Mutating a nanobody against a MarR-family regulator

The target is a MarR-family DNA-binding transcriptional regulator from Sphingomonadales, possibly just one domain of it, and the binder is a 113-residue nanobody. The structures here are models, so every effect on binding is a prediction rather than a measurement.

Target sequence: MSETVNTLEIAENASRHPASPEFLKLFYPFHYVVGEAMEKSLQGPTLSHHEAVILWMIHSEGPDRKSLPRKEIERLICSWYELGSPAVTKVLKRMATREKPLITILSSADSGREKTVFLTDEGEREVALMMERATHTIDQIIEGWGDKEIKAGLRFLAKVVERVEQFDSGAAV

Starting nanobody: EVQLVESGGGVVQPGGSLRLSCVASRIEVIIHAMAWYRQTPGNQRDWLATIFVSGRTSYADSVKGRFTVSRDNAKNTVYLQMNSLRPEDTALYYCRDLDLNYWGQGTLVTVSS

Predicted complex (target, then binder):
Amino acid sequence: MSETVNTLEIAENASRHPASPEFLKLFYPFHYVVGEAMEKSLQGPTLSHHEAVILWMIHSEGPDRKSLPRKEIERLICSWYELGSPAVTKVLKRMATREKPLITILSSADSGREKTVFLTDEGEREVALMMERATHTIDQIIEGWGDKEIKAGLRFLAKVVERVEQFDSGAAV
Amino acid sequence: EVQLVESGGGVVQPGGSLRLSCVASRIEVIIHAMAWYRQTPGNQRDWLATIFVSGRTSYADSVKGRFTVSRDNAKNTVYLQMNSLRPEDTALYYCRDLDLNYWGQGTLVTVSS
Repeated sequence: MSETVNTLEIAENASRHPASPEFLKLFYPFHYVVGEAMEKSLQGPTLSHHEAVILWMIHSEGPDRKSLPRKEIERLICSWYELGSPAVTKVLKRMATREKPLITILSSADSGREKTVFLTDEGEREVALMMERATHTIDQIIEGWGDKEIKAGLRFLAKVVERVEQFDSGAAV
Repeated sequence: EVQLVESGGGVVQPGGSLRLSCVASRIEVIIHAMAWYRQTPGNQRDWLATIFVSGRTSYADSVKGRFTVSRDNAKNTVYLQMNSLRPEDTALYYCRDLDLNYWGQGTLVTVSS
């Protein structure tokens, strides 16, 4: 007698959610098509790709929306774009030495090794412009949809992100 | 239009605990980054803790290990659990929506014997 459950019996008994394969099929266009449109809107006409990404990271991941430790920027950039520490250093230096600097890099007074990247007033202005461009694009996408549907979609996406973040936290424990 | 209403402040002895609440209206806390700040007279507001949309949390060094930020999405509320309170924690505590940059009115916490 076989101790293994056949594939058909597992599917019938395991109560697989019927939406799982549909979610997977939609992930590609969401990730690549919608994501690319959002990044292009965020970047706009005056920023390099990596400058826009770094500005957005400081805004999105900074606990005060205005600063983020250098090593956290490196961690996020390396995981998403496979950009090494020397390349991150070059981009940060370019951003800090522009005619109108976008960031300031300050060392911790206590250690001198820990550096924190702060948005300048010009950096904050650029982030505000990035937000304006991206939200305009989103407004066009959702035009004519009901508020209830939009809010339900936002809640769904937030729950997905939260669950995925828990995978990393659980693995780290 | 967004309103943030803090509550749960009061007088507590050193070493005591309080839980602050921030009830939000016209936004859903699950899709906004929410933060707690505090202010003493004559000083700027100091950042204490943030809960991000992802549920990830971040803390200022001065409160790490003693304060915990959390949220209850069904009640549309963000909490600050404050343990091992010290006299220097005496301040006006504010809730802030980081995405829309709205502030609550504040709730007073006094730590004294």

Numbering runs sequentially along each chain rather than following an antibody scheme. The nanobody spans two patches. One is the target's Gly62–Arg65 loop with the preceding Glu61, met by framework Trp47, by Thr50, Phe52 and Arg56 of CDR2, and by Leu98 and Asp99 of CDR3. The other is a helical stretch from Leu154 to Glu165, met by Glu28, Ile30 and Ile31 of CDR1, Val53 and Ser54 of CDR2, and framework Arg71.

All mutations are in the nanobody. Each variant is built on and compared with the template, the best design so far.

Variant 1. S54V changes a CDR2 serine that rests against the target's Glu165. The variant ranks worse and yields no reliable pose. A branched, nonpolar side chain may suit this acidic neighbor less than a small hydroxyl does.

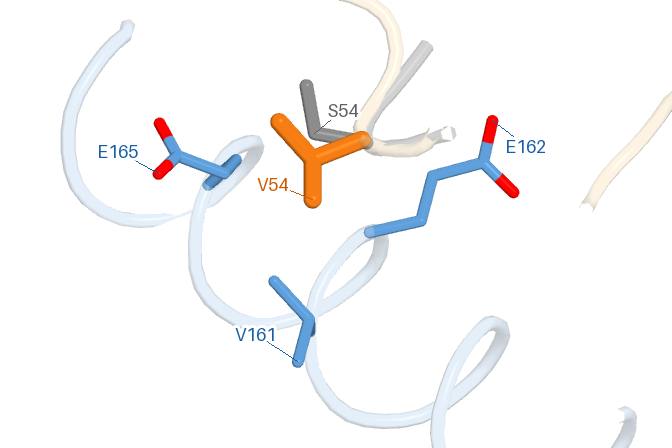
S54V near the target's Val161, Glu162 and Glu165, with the old side chain in gray, the new one in orange and target residues in blue. Here and below, any dashes link polar atoms that lie close in one sampled model; the description keeps to bonds found in a majority of the models.

Variant 2. F52Y adds a hydroxyl to the ring lying on the target's Glu61, Gly62 and Pro63, while S54L replaces the serine beside Glu165. Predicted binding is weaker, and the placement is uncertain. Leucine may share valine's difficulty at position 54, but tyrosine's part cannot be separated out.

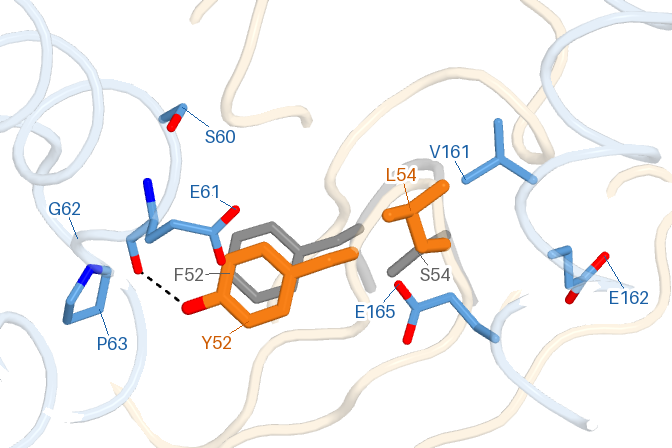
F52Y and S54L with the target's Ser60–Pro63, Val161, Glu162 and Glu165.

Variant 3. V53T puts a polar group of similar shape where valine contacts the target's Ala158. The ranking is about the same, so the template stays. Threonine only grazes Ala158 and Glu162, suggesting that valine's contact is a modest contribution.

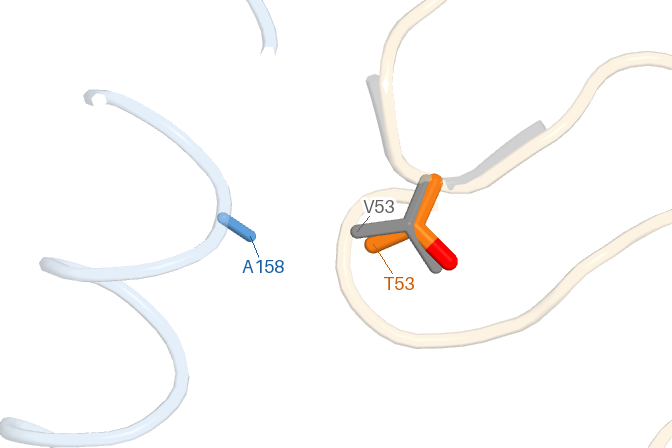
V53T beside the target's Ala158.

Variant 4. D99E lengthens the CDR3 acid that forms a salt bridge with the target's Arg65. Predicted binding is essentially unchanged, and the mutation is not kept. Glutamate preserves the bridge, so either length seems to serve. Elsewhere, the binder's Arg56 gains contact with Glu165 and its Phe52 leaves Gly62.

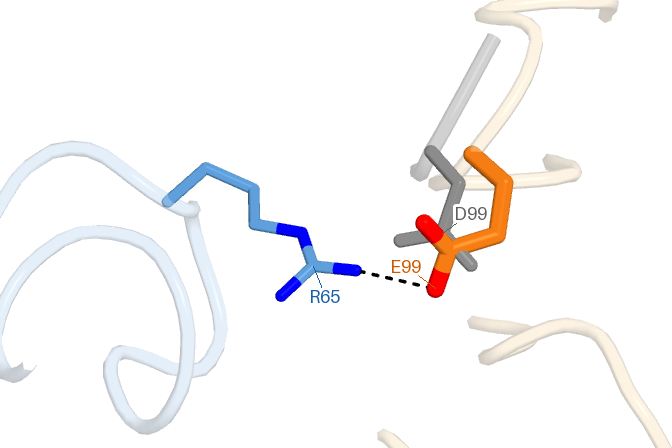
D99E beside the target's Arg65.

Variant 5. I31R places a charge where isoleucine meets the target's Leu154, and L98Y enlarges the leucine lying against Arg65. This pair ranks far worse, with no dependable pose. Losing a hydrophobic match to Leu154 is a plausible cause, though the tyrosine could also contribute.

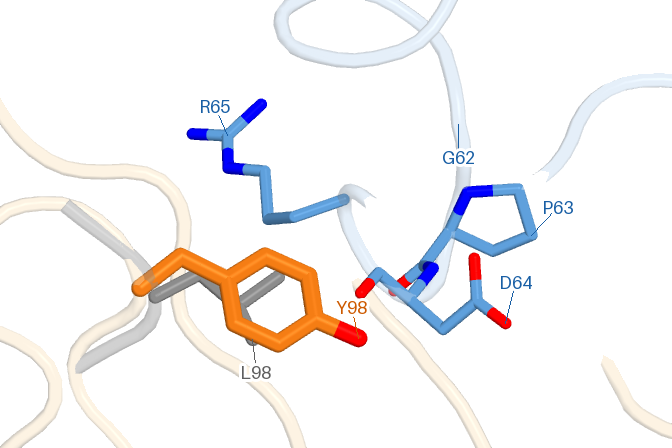
L98Y, laid onto the earlier design's pose, with the target's Gly62–Arg65.

Variant 6. T50Q and F52Q put two glutamines in CDR2. Thr50 hydrogen-bonds to the backbone of the target's Pro63, and Phe52 covers Glu61 through Pro63. The variant is predicted to bind much more tightly and becomes the template. Gln50 bonds to the backbone of Gly62 and Asp64, and Gln52 to that of Glu61. Framework Tyr37 and Trp47 now contact Asp64, Tyr37 with a hydrogen bond, while Ile30 leaves Ala158. Long amide side chains, which both donate and accept hydrogen bonds, probably suit this exposed backbone.

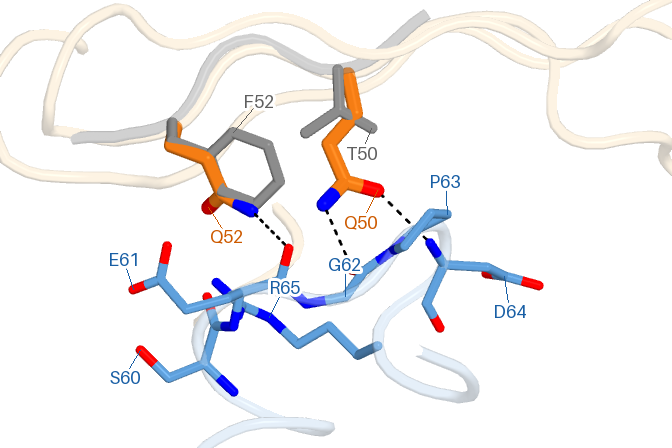
T50Q and F52Q along the target's Ser60–Arg65.

Variant 7. I30M alters a CDR1 isoleucine that, in this template, touches the target's Lys159. It ranks better and is carried forward. Methionine contacts both Arg155 and Lys159, probably because its flexible, unbranched chain can lie along their hydrocarbon stems.

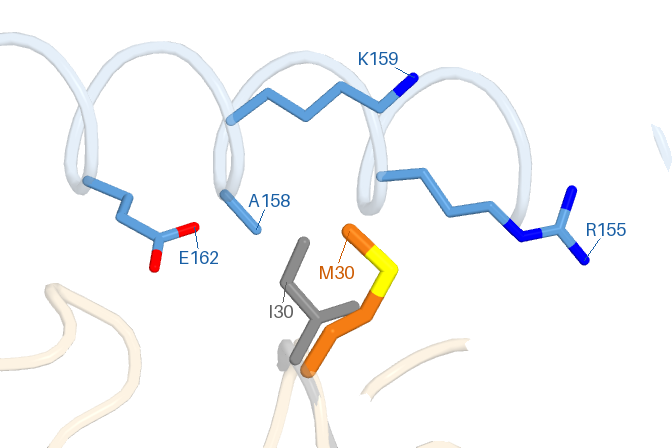
I30M with the target's Arg155, Ala158, Lys159 and Glu162.

Variant 8. Q50N shortens the amide bonded to the backbone of the target's Gly62 and Asp64. R56Y removes an arginine that now pairs with both Glu61 and Glu165. Binding is predicted to be much weaker, and no trustworthy pose emerges. Asparagine may fall short of the loop, and tyrosine cannot form salt bridges; either could be responsible.

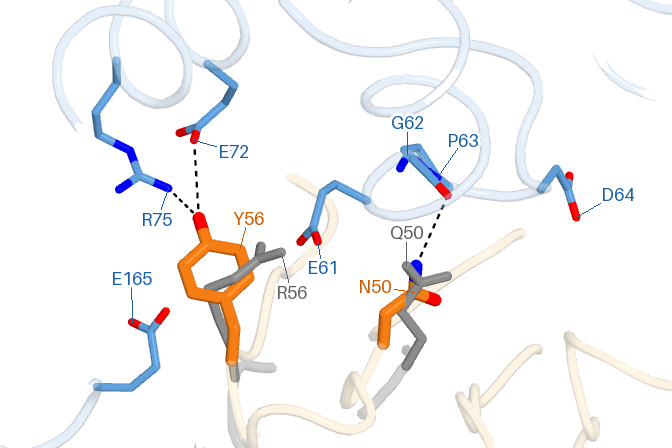
Q50N and R56Y with the target's Glu61–Asp64, Glu72, Arg75 and Glu165.

Variant 9. Q50T restores the original threonine in place of the glutamine that grips the target's Gly62 and Asp64 backbone. On its own, this reversion ranks worse. Thr50 bonds to the Pro63 backbone instead, Tyr37 loses Asp64, and Gln52 loses a bond it has been making to the Ser60 backbone. Gln50 therefore matters in its own right, apparently by also positioning other binder residues.

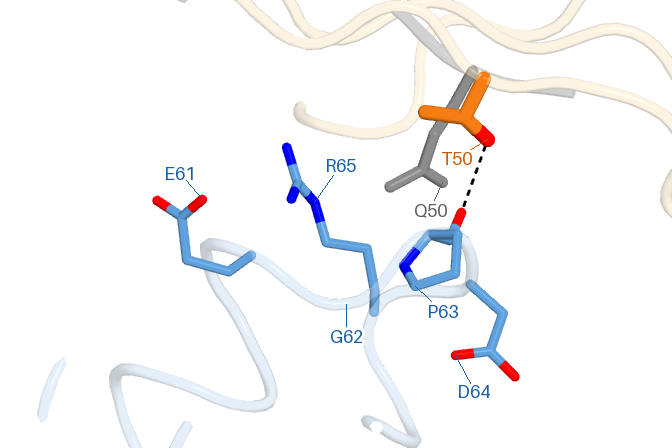
Q50T with the target's Glu61–Arg65.

Variant 10. I31K replaces the isoleucine against the target's Leu154, and S54L the serine against Glu165. The result ranks far worse, and the model cannot settle on a pose. A charge beside leucine and a greasy group beside glutamate both look mismatched, but their shares are unknown.

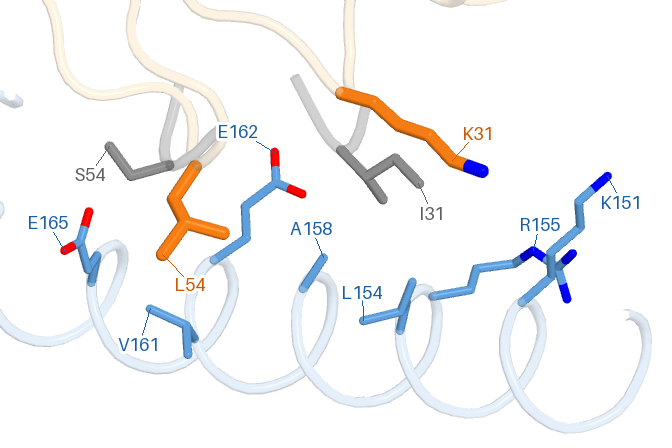
I31K and S54L along the target helix from Lys151 to Glu165.

Variant 11. G55V adds a side chain at a CDR2 glycine with no consistent target contact, and D99Y replaces the acid paired with the target's Arg65. Predicted binding becomes much weaker. Val55 reaches Glu162, while Tyr99 only brushes Arg65. The lost salt bridge may matter, or valine may strain a turn that needs glycine's flexibility.

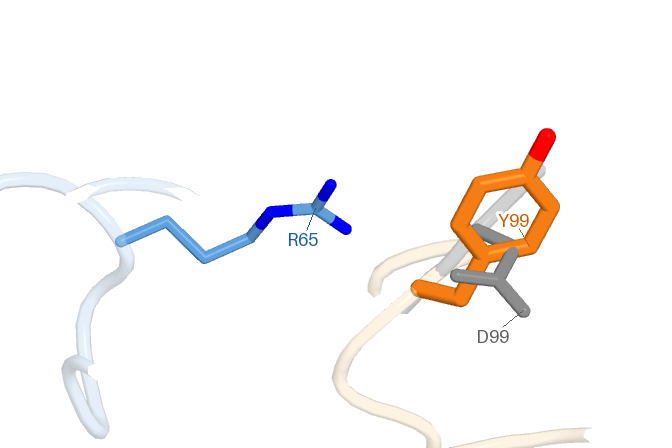
D99Y beside the target's Arg65.

Variant 12. S54K puts a positive charge where serine meets the target's Glu165, and R56H replaces the arginine bridging Glu61 and Glu165. The variant ranks worse. Lys54 pairs with Glu61 and lies against Val161 and Glu165, but His56 makes no lasting contact. Lysine's new interactions may not repay the loss of arginine, or may carry a cost of their own.

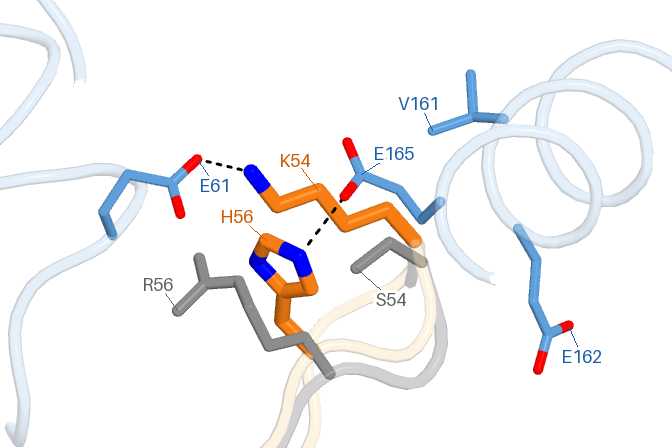
S54K and R56H with the target's Glu61, Val161, Glu162 and Glu165.

Variant 13. L98F and D99L change both CDR3 residues at the target's Arg65, where leucine provides packing and aspartate a salt bridge. The ranking barely moves, and the template stands. Phe98 lies against Asp64 and Arg65 and hydrogen-bonds to Arg65 through the backbone, while Leu99 hardly reaches it. The bridge is dispensable in this pairing, perhaps because the ring compensates.

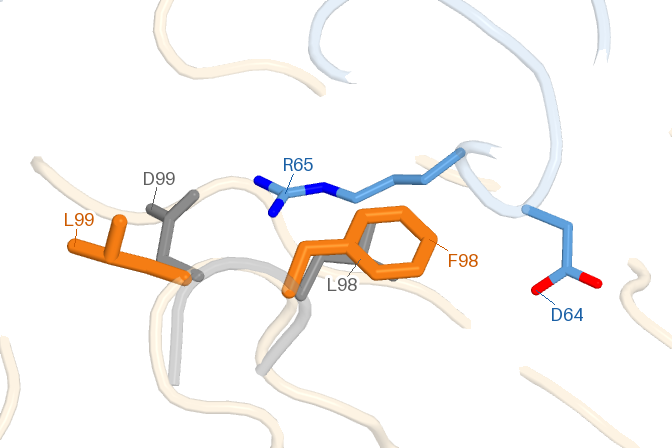
L98F and D99L with the target's Asp64 and Arg65.

Variant 14. L98G and D99G remove those same side chains from the target's Arg65. This variant is predicted to bind far more weakly. Gly98 scarcely contacts Arg65, and Gly99 has no stable partner. Tyr37's hydrogen bond to Asp64 also disappears, as do Gln50's bonds to the loop backbone. An emptier, floppier CDR3 may unsettle the whole grip on the loop.

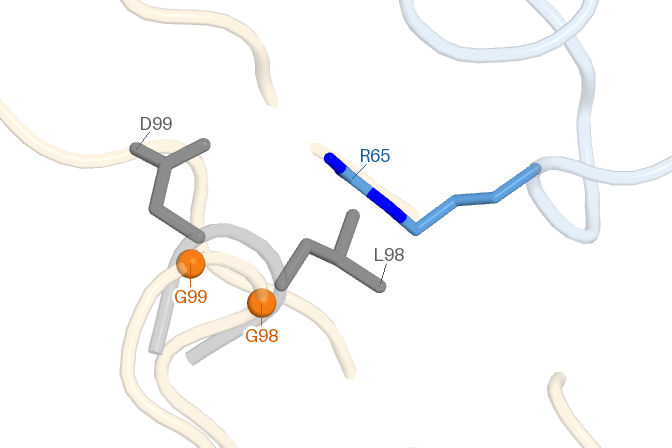
L98G and D99G beside the target's Arg65.

Variant 15. T57K and S58W change two CDR2 residues, neither of which has a regular contact with the target. The pair ranks better and becomes the template. Trp58 hydrogen-bonds to the backbone of the target's Glu61 and spreads over Pro63, Leu68, Pro69 and Glu72. Arg56 trades Glu61 and Glu165 for a salt bridge with Glu72. Lys57 stays out of contact, so tryptophan's cover of a partly hydrophobic patch is the likelier cause, though it is not tested alone.

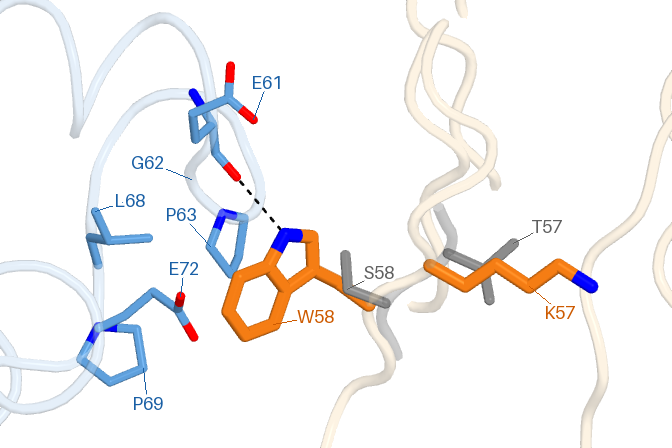
T57K and S58W with the target's Glu61–Pro63, Leu68, Pro69 and Glu72.

Variant 16. M30I and Q50T restore two starting residues, replacing the methionine on the target's Arg155 and Lys159 and the glutamine bonded to Gly62 and Asp64. The variant ranks far worse. Ile30 touches Ala158 and Lys159, and Thr50 returns to Pro63. Gln52 gains backbone bonds to Glu61 and Gly62, but Tyr37 and Trp47 both lose Asp64. This agrees with variants 7 and 9, which separately favor methionine and glutamine.

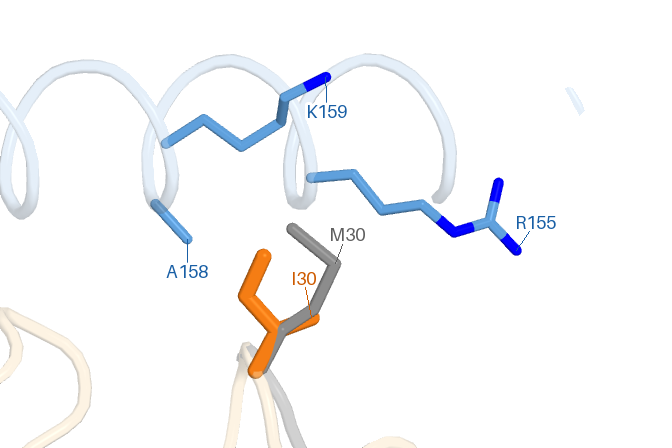
M30I with the target's Arg155, Ala158 and Lys159.

The best design is variant 15, carrying I30M, T50Q, F52Q, T57K and S58W. It ranks far better than the start, and its interface is modeled with confidence.

Final nanobody: EVQLVESGGGVVQPGGSLRLSCVASRIEVMIHAMAWYRQTPGNQRDWLAQIQVSGRKWYADSVKGRFTVSRDNAKNTVYLQMNSLRPEDTALYYCRDLDLNYWGQGTLVTVSS

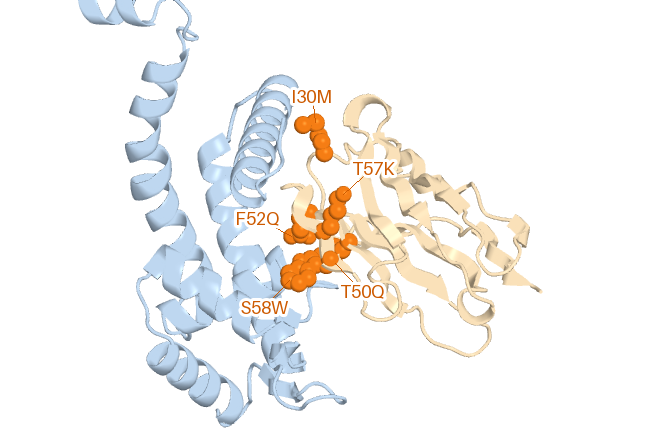
The final complex, with the target in pale blue, the nanobody in pale orange and side chains that differ from the start as orange spheres.

On the target's Ser60–Arg65 stretch, the predictions favor hydrogen bonds to exposed backbone. Glutamine at binder position 50 has the clearest support, with Gln52 alongside it and Tyr37, Trp47 and Arg96 surrounding the target's Asp64. A large aromatic at 58, introduced together with Lys57, extends the interface onto Leu68 and Pro69. Arg56 pairs with nearby acids, although it ends up close to the like-charged Arg75. At the target's Arg65, leucine with an acid at 98 and 99 serves about as well as phenylalanine with leucine.

On the helix, the predictions favor a flexible hydrophobic residue at 30 along the target's Arg155 and Lys159, isoleucine at 31 against Leu154, and serine at 54 beside Glu165. Position 53 accepts valine or threonine. The salt bridges from Glu28 to Arg155 and from Arg71 to Glu162 remain, but neither is tested.

The models argue against threonine at 50, valine at 54 and paired glycines at 98 and 99. Positive charge at 31, other large residues at 54, asparagine at 50, replacement of Arg56, and Val55 with Tyr99 also deserve caution, though that evidence comes only from combined mutations.